# An antibody against a strand edge of dihydroorotate dehydrogenase

An exposed strand flanked by charged side chains poses a chemical problem: a binder must displace water from polar groups and offer them partners in return. Here the site lies on dihydroorotate dehydrogenase from Bacillales, and the binder is an antibody Fv. All structures and outcomes below come from computational prediction, and none is measured.

Target sequence: MESLMIVGADKLGSIPDKLEELGFRHIEHLSGRKVRMIHKGIPESIDLVLVLTDFINHNTAKKVTERAKMRSIPICYAKRYWCSIYQSLTHCPKVCHDCSICI

Starting design: VH: QVQLVQSGAEVKKPGASVKVSCRASGYSSTTLVLSWVRQAPGQGLEWMGWIDSYYDETDYSQKLQGRVTMTTDTSTNTVYMELRTLQSDDTAVYYCARGLKYRYDGRDILTMSVWGQGTTVTVSS VL: DVVMTQSPLSLPVTLGQPASISCRSSQSLGDEFALESRNWFQQGPGQSPRRLIYKLSLRASGVPDRFSGSGSGTDFTLKISRVEAEDVGVYYCMQSLDLRPTFGGGTKVEIK

Structure prediction before any mutation:
Amino acid sequence: MESLMIVGADKLGSIPDKLEELGFRHIEHLSGRKVRMIHKGIPESIDLVLVLTDFINHNTAKKVTERAKMRSIPICYAKRYWCSIYQSLTHCPKVCHDCSICI
Amino acid sequence: QVQLVQSGAEVKKPGASVKVSCRASGYSSTTLVLSWVRQAPGQGLEWMGWIDSYYDETDYSQKLQGRVTMTTDTSTNTVYMELRTLQSDDTAVYYCARGLKYRYDGRDILTMSVWGQGTTVTVSS
Amino acid sequence: DVVMTQSPLSLPVTLGQPASISCRSSQSLGDEFALESRNWFQQGPGQSPRRLIYKLSLRASGVPDRFSGSGSGTDFTLKISRVEAEDVGVYYCMQSLDLRPTFGGGTKVEIK
Repeated sequence: MESLMIVGADKLGSIPDKLEELGFRHIEHLSGRKVRMIHKGIPESIDLVLVLTDFINHNTAKKVTERAKMRSIPICYAKRYWCSIYQSLTHCPKVCHDCSICI
Repeated sequence: QVQLVQSGAEVKKPGASVKVSCRASGYSSTTLVLSWVRQAPGQGLEWMGWIDSYYDETDYSQKLQGRVTMTTDTSTNTVYMELRTLQSDDTAVYYCARGLKYRYDGRDILTMSVWGQGTTVTVSS
Repeated sequence: DVVMTQSPLSLPVTLGQPASISCRSSQSLGDEFALESRNWFQQGPGQSPRRLIYKLSLRASGVPDRFSGSGSGTDFTLKISRVEAEDVGVYYCMQSLDLRPTFGGGTKVEIK
């Protein structure tokens, strides 16, 4: 599990650094301003999709979910803060549990 | 916690090659995104290139294109940087730095969040 | 390539006094994301570089809050609110947009 697409929010602050510590090496972030780019499809290289539910409208979240399911790409949902993201990622079957930042 | 451990110091003659290793530990991922940065005595930092073992991609600085090759051994979480046709001005400390490729709304950046201890390469006749 | 120009090259500072280091990029890439490619590194005597500030203004783990980063357009600044003896070393700015990192020339901070 190396490549993550994050959908929603304008800024992630330190979240990408914490995701790097979990083992992600590639992060593609579609901000709240560019969420419409998901209509072009999820890039072939993405292993996991994370939707930030507090920064995305319902119709866009539904579209992202449909596109991930079409490609059998795992999808997780979280609020934009680390503990929510970590909890969501640890319930996805292909996520590393080696994270000491938020316990 | 991630640590980067580099191979030991090297003394080389002009015209030779050097191969420096950088091993990542403290994490189970076999994927590496690493930059190499060198620093000549009393000088600043010079980016040499990066390697990405997930996409099997490299990119080298224009100055070093043709003389540098970066490779990986994913079974050992190790990256190698080989610099060929050494001259005296290649005398430097060579650092590896691990990072992440972050694409934000179609624009890419590379981070350098963790640095190795450095490998001194001395080129003298 | 983007050229990063630092000033000053040498910065002698009295302990407890503020310090400020400037960096200018040769081109503006036009948006707020270009500022997120801005980093500062600190290199103590005989040590490897370590990341100090990333995404223009975020402190790396373990970096004291006396360090701050800011900037706009082509200009960005590292400030140390009160210099301590452990802050001696060379500071480098860097940008990494489009996966082509470039470093500034460095600023040597030393105690008077």

Numbering is sequential along each chain and follows no antibody scheme. Initially, heavy-chain residues 101 to 105 in CDR-H3 pair with the backbone of target Arg25, Ile27 and His29. CDR-H1 and CDR-H2 gather around target Glu2 and His26, while the light chain meets target Gly13 and Asp17. Each trial mutates the best design so far, the incumbent.

## The strand edge and its flanks

Introducing isoleucine in place of heavy-chain Thr31 and leucine in place of heavy-chain Lys101 is predicted to lower binding. The leucine preserves the backbone pairing and the contact with target His26. The isoleucine, however, gives up threonine's hydrogen bonds to target Glu2 and Arg25, making it the likelier cause.

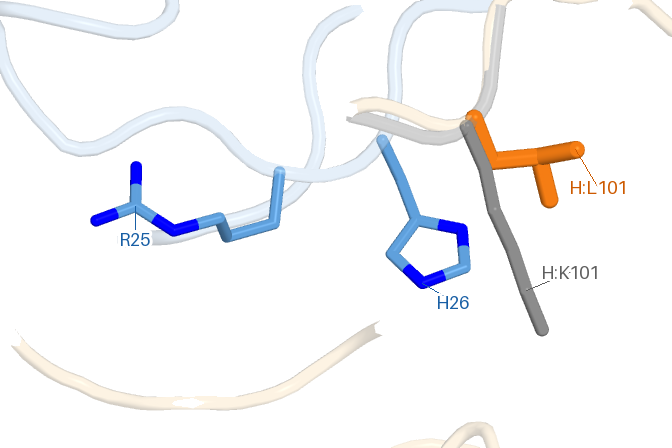
Leucine in place of heavy-chain Lys101 near target Arg25 and His26, with the old side chain gray, the new one orange and target residues blue. Here and below, any dashes link polar atoms that lie close in one sampled model; the discussion ignores those that don't recur across predictions.

The variant with glutamine in place of heavy-chain Leu100 and serine in place of heavy-chain Tyr102 loses much predicted strength against the incumbent. The original pair covers target Pro16 and Ile27, a nonpolar patch that polar replacements probably suit poorly. The variant cannot be placed reliably, so its contacts are unknown.

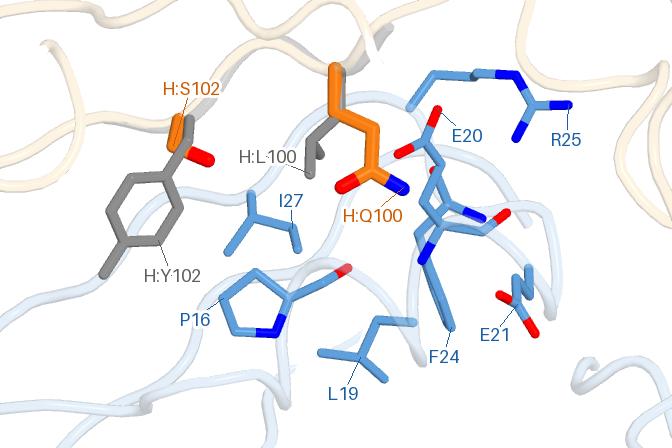
Glutamine and serine in place of heavy-chain Leu100 and Tyr102, overlaid on the earlier pose near target Pro16, Glu20 and Ile27.

Per the model, binding moves downward with arginine in place of heavy-chain Tyr55 and tryptophan in place of heavy-chain Arg103. The new arginine forms a salt bridge with target Glu28, and the tryptophan reaches target Leu30 and Met37. CDR-H1 meanwhile loses contacts with target Leu22 and Arg25, which may outweigh those gains.

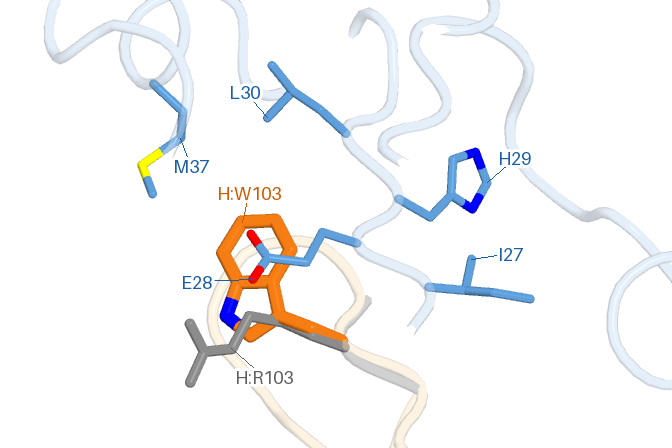
Tryptophan in place of heavy-chain Arg103, beside target Glu28, Leu30 and Met37.

Consider tryptophan in place of heavy-chain Tyr27 and arginine in place of heavy-chain Thr31. Predicted affinity is greatly lowered, and no dependable pose emerges. The tyrosine lies against target Glu21 and Leu22, and the threonine against target Glu2 and Arg25. Added bulk, or a positive charge beside that target arginine, may be responsible.

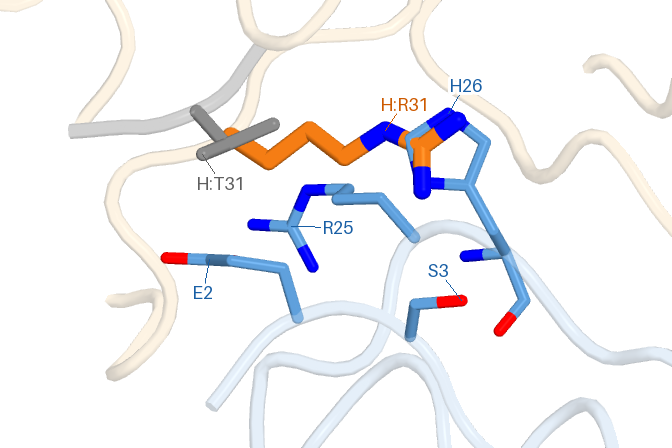
Arginine in place of heavy-chain Thr31, overlaid on the earlier pose near target Glu2 and Arg25.

In a word, the prediction for tryptophan in place of heavy-chain Tyr102 with arginine in place of heavy-chain Ser113 is worse. The tryptophan reaches target Leu12 but loses the hydrogen bond to target His29. The arginine pairs with target Glu20 and Glu21, apparently at the expense of heavy-chain Arg98, whose own bridge to Glu20 disappears.

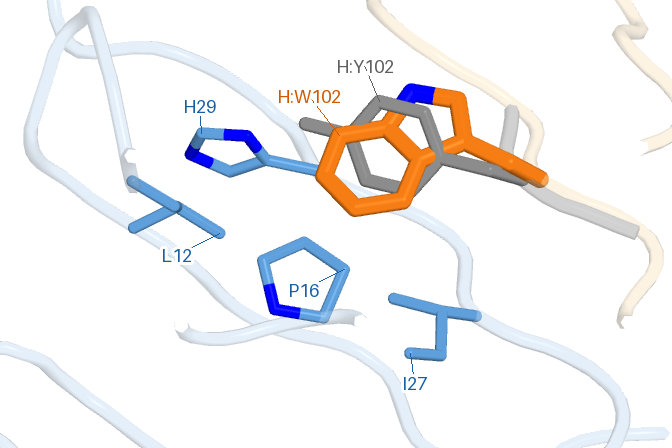
Tryptophan in place of heavy-chain Tyr102, among target Leu12, Pro16, Ile27 and His29.

## Around target His26 and Glu2

Phenylalanine in place of heavy-chain Tyr55, with aspartate in place of light-chain Glu32, seems to help predicted binding, and both mutations are carried forward. The ring still rests on target His26 and Ser45, though it no longer hydrogen-bonds to the serine. The aspartate grazes target Lys11, whereas glutamate has no lasting contact. These small differences do not clearly explain the gain.

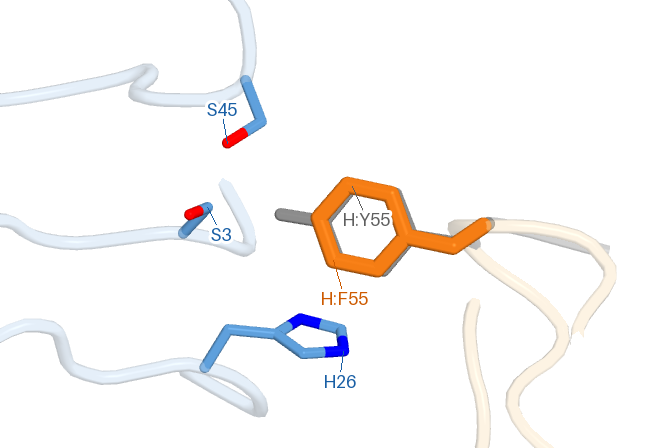
Phenylalanine in place of heavy-chain Tyr55, beside target Ser3, His26 and Ser45.

Introducing isoleucine in place of heavy-chain Val33 and lysine in place of heavy-chain Tyr54 is predicted to raise binding, giving a new incumbent. The larger isoleucine extends from target Arg25 to His26, and the CDR-H1 backbone gains hydrogen bonds to target Glu2. In this structure the lysine keeps only the His26 contact, giving up tyrosine's contacts with target Glu2 and Asp47. Neither mutation can be credited alone.

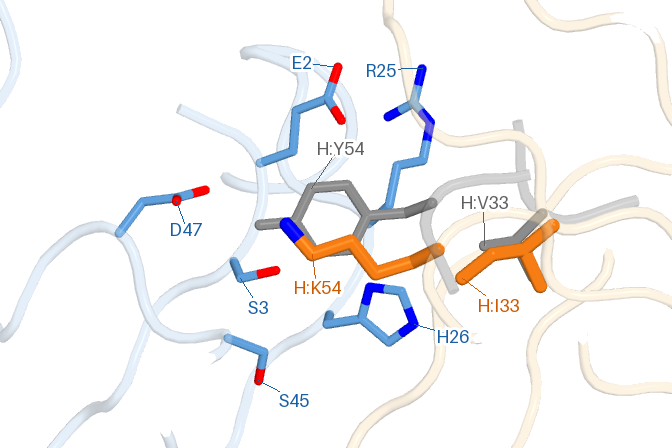
Lysine and isoleucine in place of heavy-chain Tyr54 and Val33, near target Glu2, Arg25, His26 and Asp47.

The variant with lysine in place of heavy-chain Phe55 and tyrosine in place of heavy-chain Arg103 loses a great deal of modelled strength. The lysine retains target His26 but leaves Ser45, while the tyrosine preserves the backbone pairing. Removing a positive charge beside target Glu28 may matter, but the contacts hardly account for so large a fall.

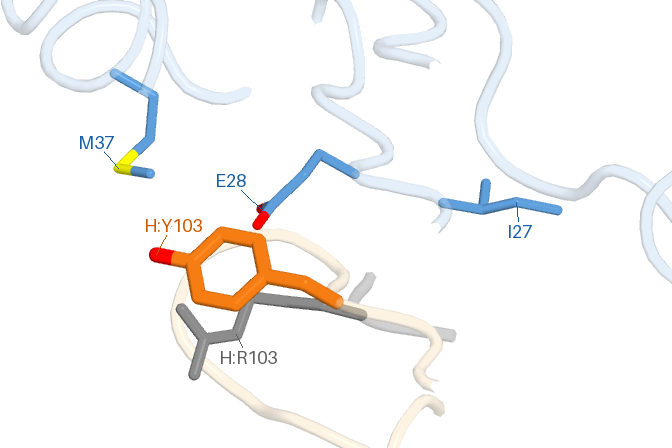
Tyrosine in place of heavy-chain Arg103, near target Ile27, Glu28 and Met37.

Per the model, binding moves sharply downward with alanine in place of heavy-chain Ser29 and valine in place of heavy-chain Gly99. Alanine lacks the hydroxyl that bonds to target Glu2, and heavy-chain Thr30 and Thr31 also lose bonds to that carboxylate. Valine loses glycine's faint contact with target Glu20 and Arg25 and may strain the base of CDR-H3.

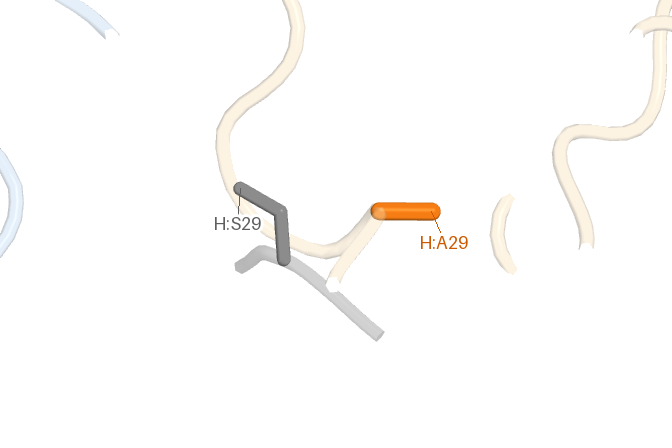
Alanine in place of heavy-chain Ser29, with the old binder overlaid on the new pose.

## CDR-H3 and the neighbouring loops

Consider isoleucine in place of both heavy-chain Leu100 and Tyr102. Predicted affinity is essentially unchanged, and the incumbent stays. Both isoleucines touch target Pro16, although these positions lose target Leu12, Ile27 and His29. Set against the earlier glutamine and serine pair, this suggests that nonpolar character matters more here than an aromatic ring.

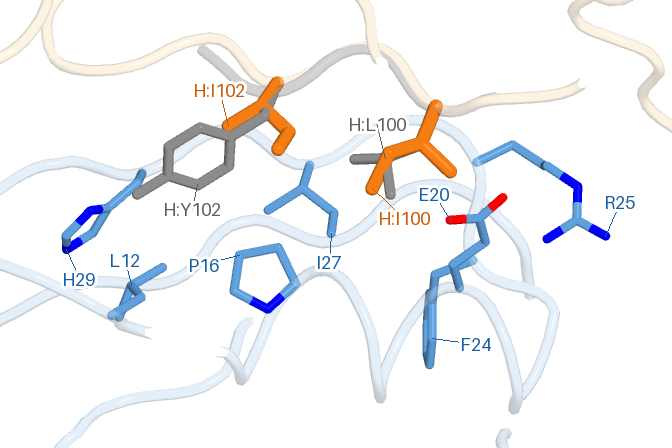
Isoleucines in place of heavy-chain Leu100 and Tyr102, near target Pro16, Glu20, Arg25 and Ile27.

Histidine in place of heavy-chain Thr30 with serine in place of heavy-chain Asp105 is, in a word, neutral in the prediction, and is not adopted. The histidine keeps the backbone bond to target Glu2 but loses the side-chain one. The serine gives up aspartate's hydrogen bonds to target His29 and Ser31, which may add little net stability at a polar rim.

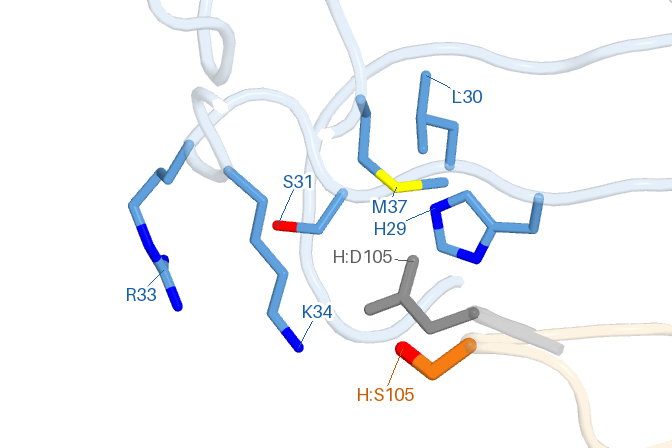
Serine in place of heavy-chain Asp105, near target His29, Ser31 and Lys34.

Asparagine in place of heavy-chain Tyr27, with tryptophan in place of heavy-chain Asp52, seems to hurt predicted binding. The asparagine loses tyrosine's now marginal contacts, and the tryptophan exchanges a hydrogen bond to target His26 for packing. Heavy-chain Lys54 gains a salt bridge to target Glu2, but CDR-H1 loses hydrogen bonds there, plausibly a poor trade.

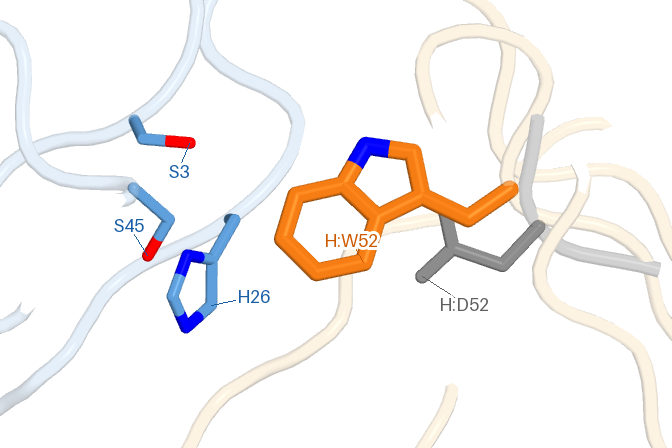
Tryptophan in place of heavy-chain Asp52, beside target Ser3, His26 and Ser45.

Introducing isoleucine in place of heavy-chain Lys101 and glutamate in place of heavy-chain Asp105 is predicted to raise binding, and this variant becomes the incumbent. Both preserve the backbone pairing. The longer glutamate keeps the bonds to target Ser31 and adds a salt bridge to target Lys34, while β-branched isoleucine generally favors an extended backbone. Either could contribute.

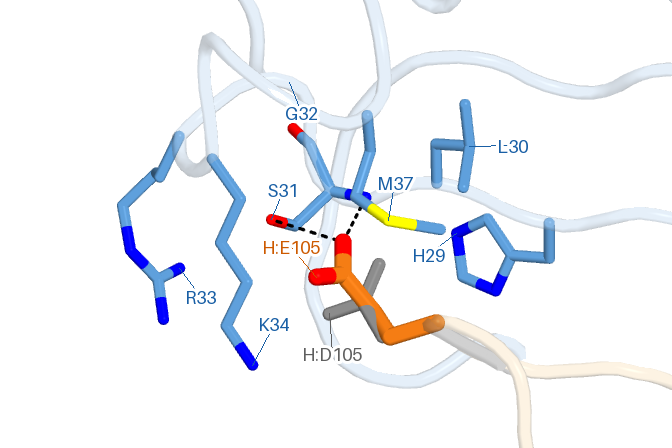
Glutamate in place of heavy-chain Asp105, near target His29, Ser31 and Lys34.

## The rims at target Asp10 and Asp47

The variant with arginine in place of heavy-chain Tyr104 and glutamine in place of heavy-chain Ser113 is predicted to bind far more weakly than the incumbent. The arginine forms no salt bridge with target Asp10 and loses the ring's packing against Asp10 and Ser31. The glutamine touches target Glu20 without serine's hydrogen bond. Heavy-chain Arg98 and Leu100 also lose packing, suggesting a wider disturbance of the loop.

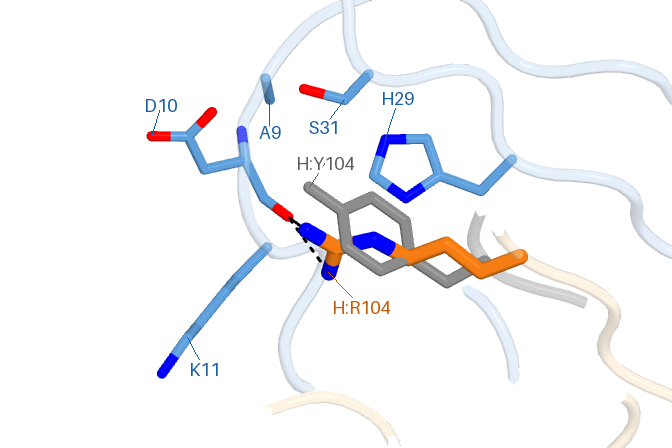
Arginine in place of heavy-chain Tyr104, near target Asp10, His29 and Ser31.

Per the model, binding moves downward with arginine in place of heavy-chain Ser29 and glutamine in place of heavy-chain Lys54. In the present incumbent, the lysine bridges to target Asp47 and hydrogen-bonds to target Ser3 and Ser45; neutral glutamine does neither. The arginine trades serine's bonds to target Glu2 and Gly23 for one to the backbone of target Met1. Both losses may count.

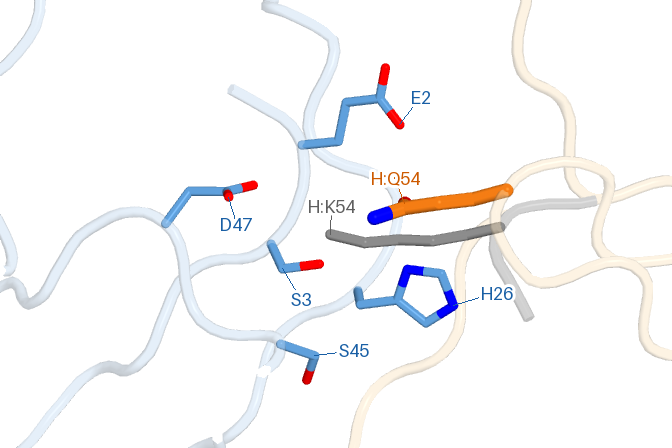
Glutamine in place of heavy-chain Lys54, near target Ser3, His26, Ser45 and Asp47.

Consider asparagine in place of heavy-chain Lys54 and glutamate in place of light-chain Asp32. Predicted affinity is greatly lowered. Either light-chain acid now forms a salt bridge with target Lys11, whereas the short asparagine only brushes target Glu2, Ser3 and His26. Loss of the lysine's polar network is therefore the likelier cause.

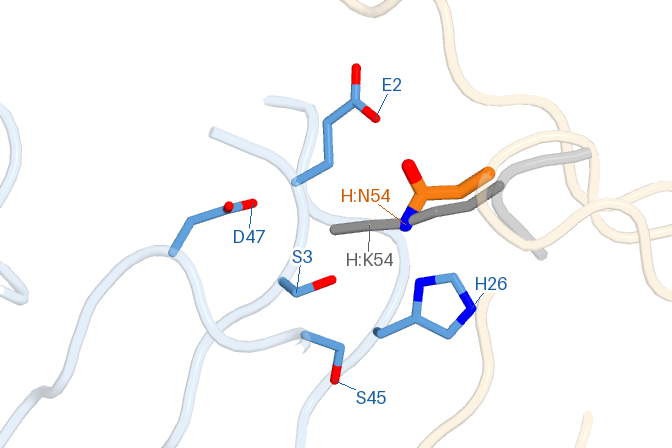
Asparagine in place of heavy-chain Lys54, near target Glu2, Ser3, His26 and Asp47.

For asparagine in place of heavy-chain Gly99 with tryptophan in place of heavy-chain Tyr104, the computed verdict in a word is worse. Like glycine, the asparagine scarcely meets the target, but heavy-chain Tyr27 and Arg98 lose their packing against target Arg25. The tryptophan adds contact with target Leu30 and loses the hydrogen bond to target Asp10, so its extra surface apparently fails to compensate.

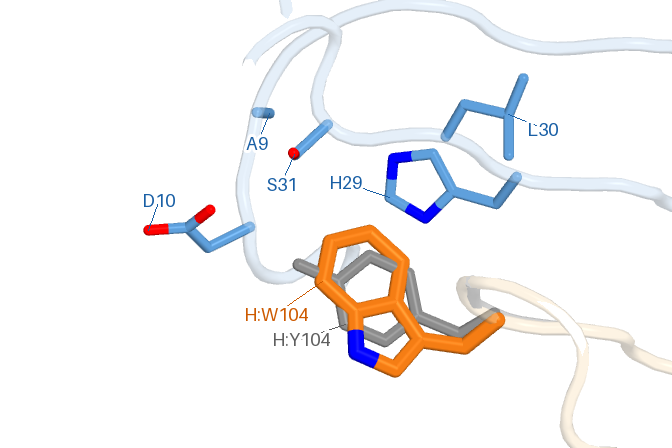
Tryptophan in place of heavy-chain Tyr104, near target Asp10, His29, Leu30 and Ser31.

## The whole interface

The best design is predicted to bind far better than the starting one. It carries heavy-chain Ile33, Lys54, Phe55, Ile101 and Glu105, together with light-chain Asp32.

Final design: VH: QVQLVQSGAEVKKPGASVKVSCRASGYSSTTLILSWVRQAPGQGLEWMGWIDSKFDETDYSQKLQGRVTMTTDTSTNTVYMELRTLQSDDTAVYYCARGLIYRYEGRDILTMSVWGQGTTVTVSS VL: DVVMTQSPLSLPVTLGQPASISCRSSQSLGDDFALESRNWFQQGPGQSPRRLIYKLSLRASGVPDRFSGSGSGTDFTLKISRVEAEDVGVYYCMQSLDLRPTFGGGTKVEIK

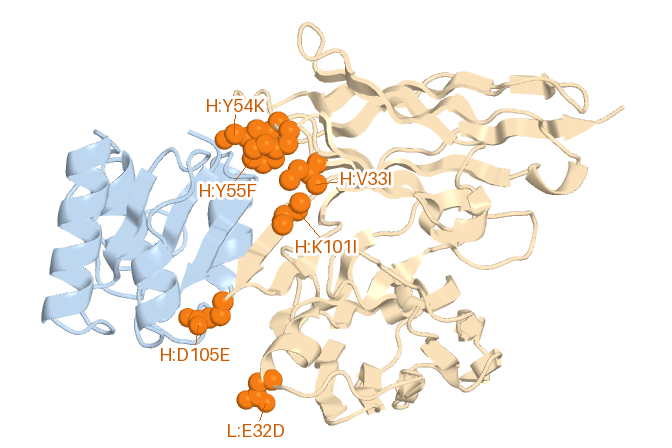
The final complex, with the target pale blue, the binder pale orange and side chains that differ from the start as orange spheres.

The predictions favor a CDR-H3 that pairs with the target strand through heavy-chain Ile101, Arg103 and Glu105, the last reaching target Lys34. Heavy-chain positions 100 and 102 suit largely nonpolar side chains near target Pro16, and tyrosine at heavy-chain 104 offers target Asp10 both a ring and a hydroxyl.

Around target His26, the favored heavy-chain set is hydrophobic Ile33 and Phe55, hydrogen-bonding Asp52, and Lys54, which reaches target Asp47. Small hydroxyl-bearing residues at heavy-chain 29 and 31 suit target Glu2, as heavy-chain Ser113 suits target Glu20 alongside heavy-chain Arg98. Light-chain Asp32 and Arg51 complement the charges of target Lys11 and Asp17.

Because the mutations come in pairs, these assignments remain inferences. The predictions disfavor variants that make heavy-chain 100 and 102 both polar, replace heavy-chain Gly99, put a positive charge at heavy-chain 55 or an amide at 54, or enlarge the small residues at heavy-chain 29, 31 and 113. Every variant with an added tryptophan also fares worse, which argues for preserving the polar network over simply covering more surface.